Interviewer: What surface does this minibinder cover on its target, a bacterial CheW-like domain-containing protein?

The target is: MTEKIASRELVVFNLGRAKFALSTAQVRGIEEMQEIVPVPQSPGYVSGLINLRGEIIAVLDLRKRLKVADAHDGRDLVTMVVEHRGEAVGLVVDRVVSVELAGAEPVTVPETLAASDSGGFYQSVLELPEDKIIILNLDKILTLEEAK

The 80-residue starting binder is: SERKRFLEEFLKFLEEFLKEMKDDKPSKDGSGYLVFDLIKLMRAFQRGKGDKEKVKEAARKFSSEELREFIEVVKKLIAQ

In silico complex, binder last:
Amino acid sequence: MTEKIASRELVVFNLGRAKFALSTAQVRGIEEMQEIVPVPQSPGYVSGLINLRGEIIAVLDLRKRLKVADAHDGRDLVTMVVEHRGEAVGLVVDRVVSVELAGAEPVTVPETLAASDSGGFYQSVLELPEDKIIILNLDKILTLEEAK
Amino acid sequence: SERKRFLEEFLKFLEEFLKEMKDDKPSKDGSGYLVFDLIKLMRAFQRGKGDKEKVKEAARKFSSEELREFIEVVKKLIAQ
Repeated sequence: MTEKIASRELVVFNLGRAKFALSTAQVRGIEEMQEIVPVPQSPGYVSGLINLRGEIIAVLDLRKRLKVADAHDGRDLVTMVVEHRGEAVGLVVDRVVSVELAGAEPVTVPETLAASDSGGFYQSVLELPEDKIIILNLDKILTLEEAK
Repeated sequence: SERKRFLEEFLKFLEEFLKEMKDDKPSKDGSGYLVFDLIKLMRAFQRGKGDKEKVKEAARKFSSEELREFIEVVKKLIAQ
């Protein structure tokens, strides 16, 4: 039989100065910003809807979703299209940096970093000699906040 | 294009449903998010092409005000 030797590839992106990642298995692709149609009474982190080649998908401002401090809208924004339970969702990020093989093992999120993550969005951290990359929990990110 | 055709068919459905609507409901005030309701309704419409009564049943959950908001959003999506 064939055993899959999985290279764990990460899509690394910025929100402000910080680096975050999702698995390439969760990312359909990266799109230039599309015109977003706002929908009244949306959560603050939901920018609206886009029509992506006939598929209507919700677009979240990931900086607002994660409440990343000092994050600002840049002119180099892109939409990272992710897939969750068969549904596509757009995540607006500042910039996609790279696709990386995860050569180092992720570690548990340090307590000080976890304290700033009230929503539980940080899954683990990949610590590199010159970098720290926060691996995100996509399920948590895409779980609707309680409106009631 | 085929992409616009789906949205135009959906818009027509919403407009006809609103026009034929007899019983109105109060808007859901602060209890949910219309963006997700609209997505669910669009999915129901897409899947239920051969069963319009199922799609109408899904649409009956919304007030006339909510349906008008959906119509305006869909018009903007078509205009892109």

Designer: A largely hydrophobic patch, running from the target loop around Val37, Val39 and Pro40 across strand residues Leu49 and Ile56 to helical Leu144. All structures and binding outcomes here are computed predictions, not measurements.

Interviewer: Does mutating binder glutamate 69 to isoleucine give tighter binding than the starting design?

Designer: Yes, it is predicted to bind more tightly. In helix 4, both side chains rest against target Pro40, but isoleucine probably suits that nonpolar ring better than a charged group does. Binder Tyr33 also gains contact with target Glu145. This mutant becomes the running best.

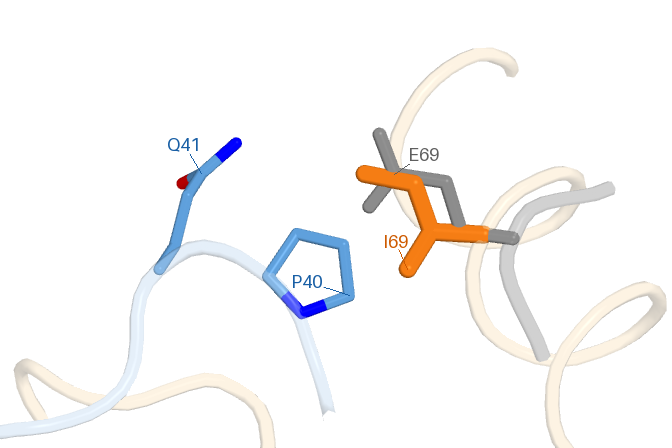
Glutamate 69 to isoleucine near target Pro40 and Gln41, with the old side chain gray, the new orange and target residues blue. Throughout, dashed lines are the polar contacts of just the one model drawn; the text goes by what most predictions agree on, which may be fewer bonds.

Interviewer: Rate arginine 3 to glutamine with valine 35 to alanine: helps, hurts, or neutral?

Designer: It helps predicted binding, so both carry forward. Position 3, in helix 1, still meets target Gly54. In helix 2, Ala35 keeps target Val39 and Leu49 but gives up Ser42 and Val46, while binder Phe36 and Ile39 reach target Leu60 and Ile57, respectively. A smaller residue may let the helix settle, though neither mutation is isolated.

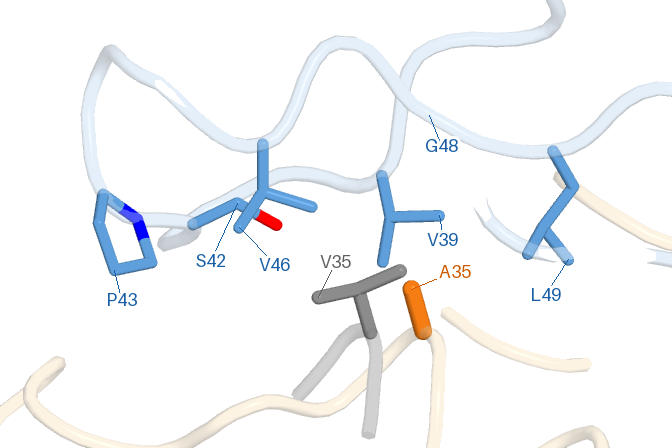
Valine 35 to alanine near target Val39, Ser42, Val46 and Leu49.

Interviewer: Does valine 73 to arginine retain, exceed, or fall short of the running best's binding?

Designer: It falls short in the prediction. Val73, in helix 4, lies against target Val37 and Val39. Arginine keeps Val37 and hydrogen-bonds to the target's Pro38 backbone, but loses Val39. That bond apparently cannot repay placing a charge on a nonpolar surface.

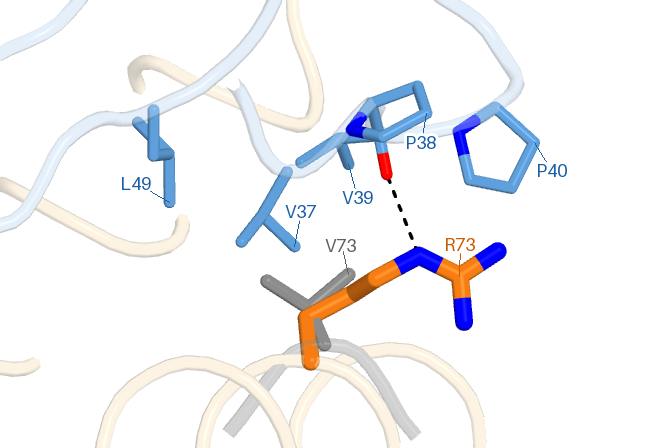
Valine 73 to arginine near target Val37, Pro38 and Val39.

Interviewer: Your verdict on glutamine 3 to tyrosine with leucine 77 to tryptophan: tighter, looser, or the same?

Designer: Much looser, as modelled. Tyr3 trades target Gly54 for Asn51 and Ile56. Trp77, in helix 4, keeps target Val37, Leu49 and Ile56 and adds Ile50 and Asn51. Yet hydrogen bonds vanish from binder Tyr33 to target Tyr45 and from binder Gln80 to the target's Glu35 backbone. The added bulk may shift the whole fit.

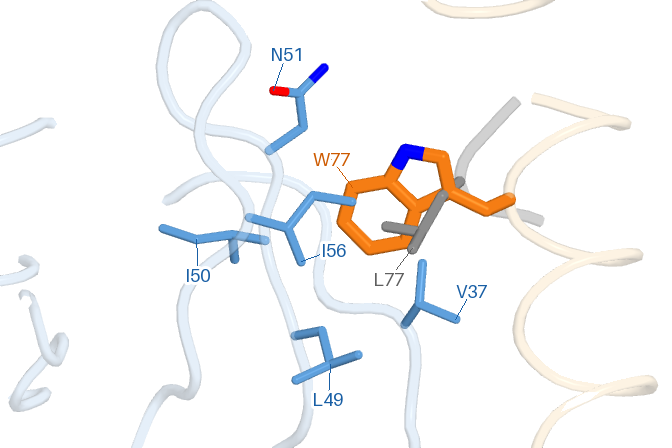
Leucine 77 to tryptophan near target Val37, Leu49, Asn51 and Ile56.

Interviewer: Does tyrosine 33 to histidine with leucine 77 to aspartate leave affinity intact?

Designer: No, predicted affinity drops sharply. In the binder's loop, His33 keeps target Leu144 but loses Pro43 and the hydrogen bonds to Tyr45 and the Glu145 backbone. Asp77 only grazes the patch leucine covered. A short, charged side chain probably suits that greasy site poorly, but either mutation could contribute.

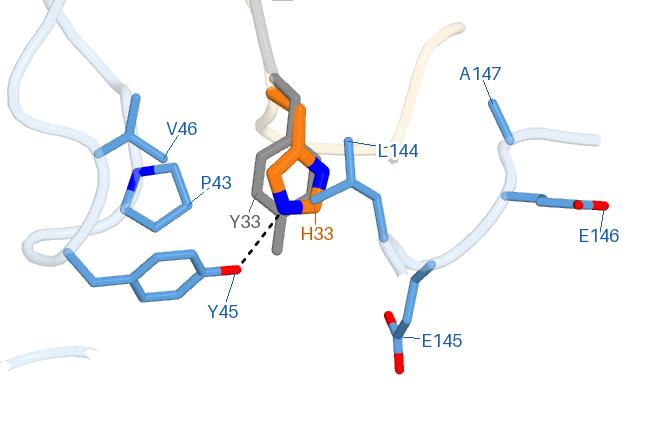
Tyrosine 33 to histidine near target Pro43, Tyr45, Leu144 and Glu145.

Interviewer: Frankly, is valine 73 to glycine bad news for binding?

Designer: Yes, predicted binding suffers badly. Glycine loses target Val39 and scarcely reaches Val37. This lone mutation shows that the valine matters, probably through hydrophobic packing, although glycine may also destabilize the helix.

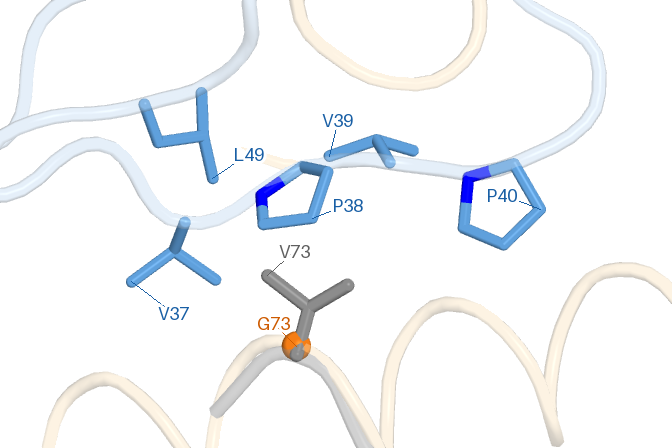
Valine 73 to glycine near target Val37 and Val39.

Interviewer: Does isoleucine 39 to phenylalanine with lysine 76 to glutamate bind more tightly than the running best?

Designer: No, computed binding is far weaker. Ile39, in helix 2, nestles against target Leu49, Ile57 and Ala58, whereas phenylalanine meets Glu87 instead, suggesting the ring does not fit. Position 76, in helix 4, still touches target Val37, but its charge reversal may also cost something.

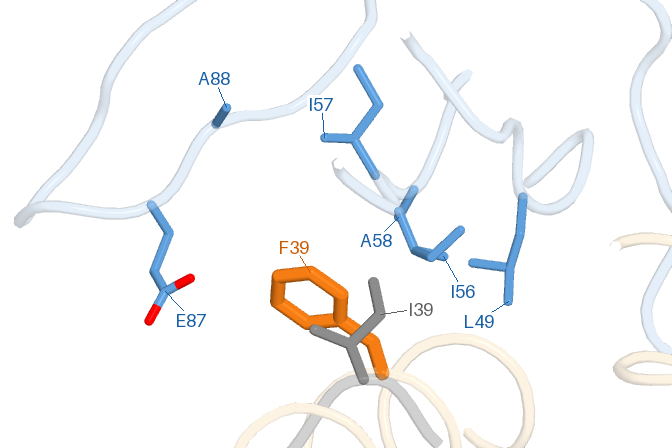
Isoleucine 39 to phenylalanine near target Leu49, Ile57, Ala58 and Glu87.

Interviewer: Does valine 73 to glutamine with lysine 76 to phenylalanine help, hurt, or do neither?

Designer: It hurts predicted binding greatly. Gln73 keeps target Val39 but loses Val37, which Phe76 touches as lysine did. Binder Tyr33 and Gln80 lose their hydrogen bonds to target Tyr45 and Glu35. Replacing Val73 again looks costly, though Phe76 may share the blame.

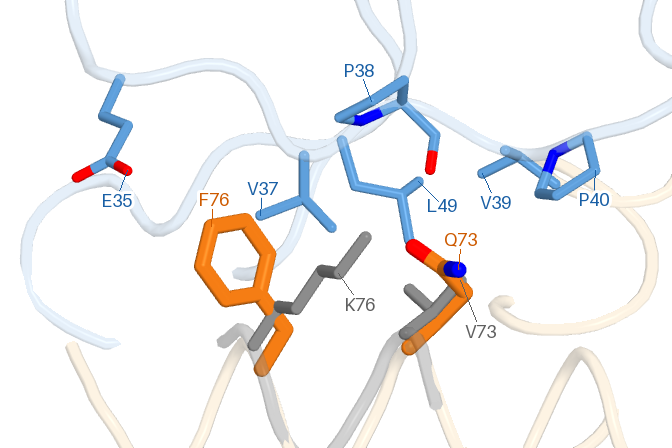
Valine 73 to glutamine and lysine 76 to phenylalanine near target Glu35, Val37 and Val39.

Interviewer: Does lysine 28 to isoleucine match, exceed, or fall short of the running best?

Designer: It roughly matches it in predicted binding. Neither side chain at this loop position makes lasting contact with the target, and the mutation is not kept.

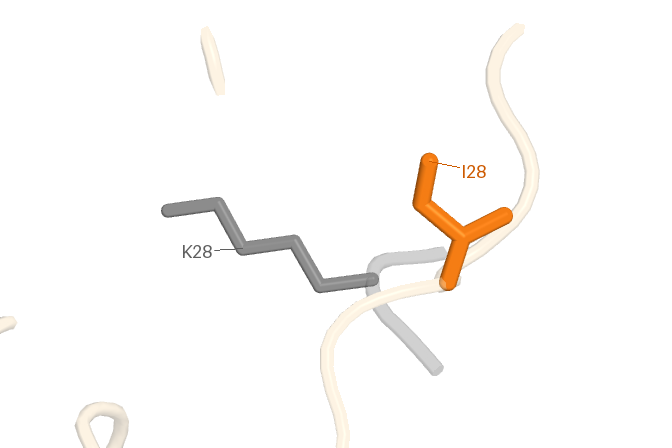
Lysine 28 to isoleucine, with no target residue close enough to draw.

Interviewer: Glycine 30 to serine: tighter, looser, or the same?

Designer: About the same, as computed. Serine brushes target Gln41 from a loop position that had no stable contact, and binder Leu7 meets target Ile56. Neither seems to add much, so glycine stays.

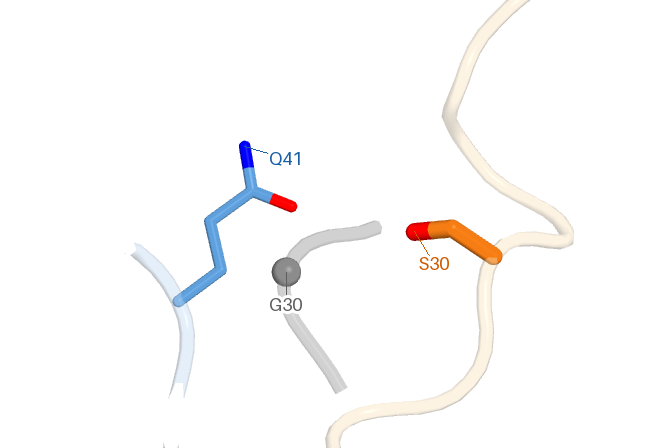
Glycine 30 to serine near target Gln41, with the old binder laid onto the new pose.

Interviewer: Is affinity intact after serine 31 to tyrosine with alanine 35 to leucine?

Designer: No, expected affinity drops. Loop residue Tyr31 newly reaches target Gln41, and Leu35 adds target Gly48 and Ala58. However, binder Tyr33 loses target Pro43 and Tyr45, and binder Phe36 loses target Leu60. The larger side chains may gain contacts at their neighbors' expense.

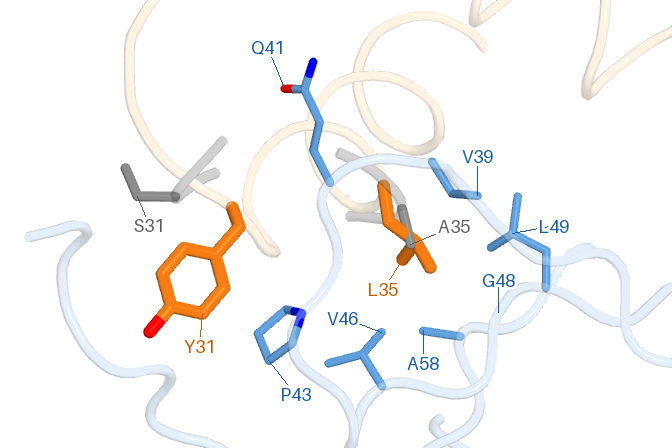
Alanine 35 to leucine and serine 31 to tyrosine near target Gln41, Gly48, Leu49 and Ala58.

Interviewer: Is lysine 28 to arginine with alanine 35 to glycine bad news?

Designer: Yes, modelled binding suffers. Position 28 remains off the interface, while Gly35 only skims target Val39 and Leu49, where alanine sat snugly. The missing methyl group is the likelier cause, though it is not tested alone.

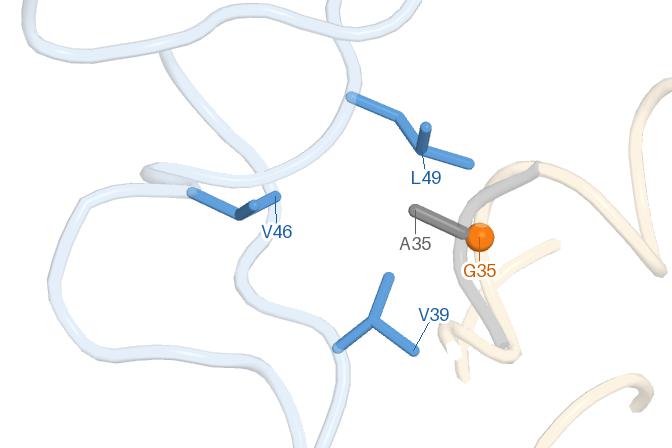
Alanine 35 to glycine near target Val39, Val46 and Leu49.

Interviewer: Does tyrosine 33 to proline with glutamate 66 to glutamine tighten binding?

Designer: No, predicted binding is essentially unchanged, and neither is kept. Pro33 lacks tyrosine's hydrogen bonds but keeps target Pro43 and Leu144 and adds Val46, so nonpolar packing may compensate. Position 66, in helix 4, has no persistent target contact either way.

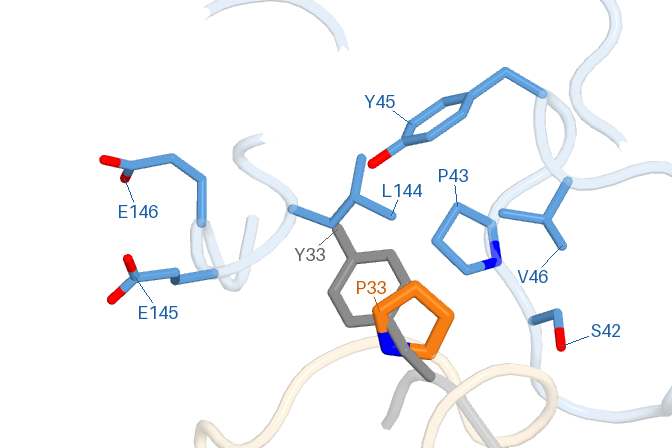
Tyrosine 33 to proline near target Pro43, Tyr45, Val46 and Leu144.

Interviewer: How do you rate glutamine 3 to leucine with leucine 34 to proline?

Designer: The pair helps predicted binding and becomes the running best. Leu3 keeps target Gly54 and adds Asn51 and Ile56. Early in helix 2, where proline is often tolerated, Pro34 sits against target Val39, Gln41 and Ser42, a loop leucine only grazed. Either mutation could supply the gain.

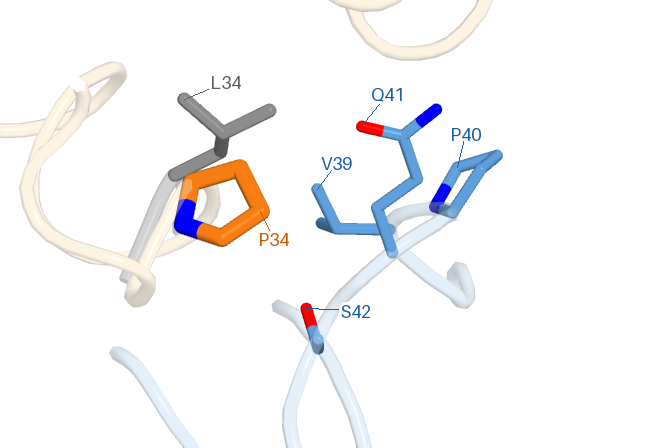
Leucine 34 to proline near target Val39, Pro40, Gln41 and Ser42.

Interviewer: Does alanine 35 to leucine with phenylalanine 36 to arginine retain, exceed, or fall short of that binding?

Designer: It falls far short in the prediction. Phe36, in helix 2, covers target Val46, Ala58, Leu60 and Leu144, and arginine keeps only Leu144. Leu35 spreads onto target Val46, Gly48 and Ala58, while binder Tyr33 loses its bond to target Tyr45. Crowding and a charge in a hydrophobic site are both plausible causes.

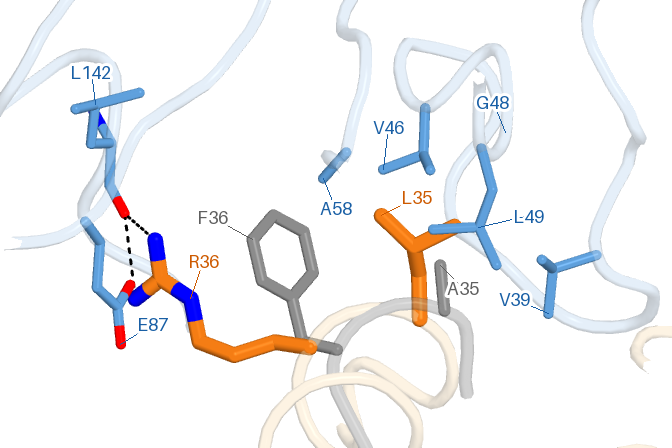
Alanine 35 to leucine and phenylalanine 36 to arginine near target Val46, Gly48, Leu49 and Ala58.

Interviewer: And your verdict on glycine 32 to leucine?

Designer: About the same predicted binding, so glycine stays. This loop position swaps glancing contact with target Gln41 and Pro43 for Glu146, a charged residue that probably offers leucine little.

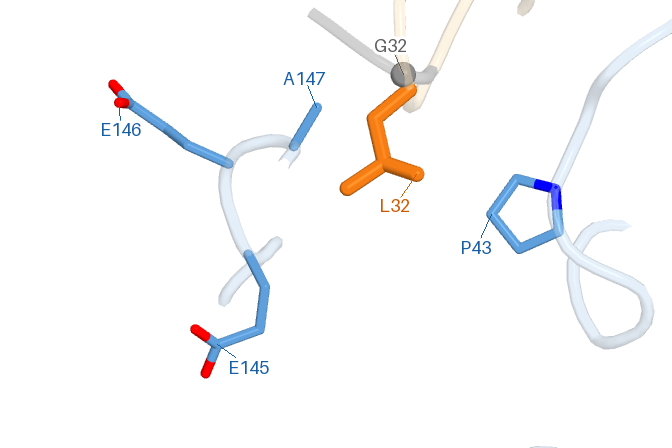
Glycine 32 to leucine near target Pro43, Glu145 and Glu146.

Interviewer: Which design comes out best overall?

Designer: The one combining arginine 3 to leucine, leucine 34 to proline, valine 35 to alanine and glutamate 69 to isoleucine. Its predicted binding is far better than the starting design's, and its interface is modelled with confidence.

Its sequence is: SELKRFLEEFLKFLEEFLKEMKDDKPSKDGSGYPAFDLIKLMRAFQRGKGDKEKVKEAARKFSSEELRIFIEVVKKLIAQ

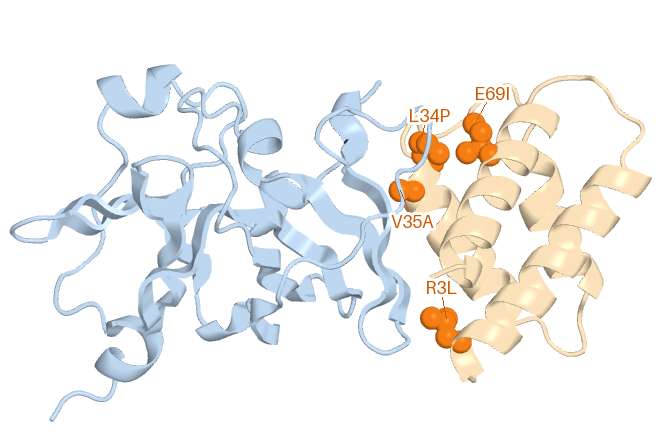
The final complex, with the target pale blue, the binder pale orange and side chains that differ from the start as orange spheres.

Interviewer: What does this target want from a binder?

Designer: The predictions favor nonpolar side chains sized to fit. On binder helix 2, that means small Ala35 against target Val39 and Leu49, aromatic Phe36 against target Leu60 and Leu144, and branched Ile39 on the strands. On helix 4, it means Ile69 on target Pro40, Val73 on target Val39, and Leu77 across target Val37, Leu49 and Ile56. Binder Leu3 and Pro34 are favored as a pair, and position 33 appears to accept tyrosine or proline. Binder Arg43 forms a salt bridge with target Glu87, and binder Gln80 bonds to the target's Glu35 backbone, though neither is tested by mutation.

The predictions disfavor charge or glycine at binder position 73. Paired mutations also suggest avoiding charge at 36 or 77, large rings at 39 or 77, and both glycine and leucine at 35.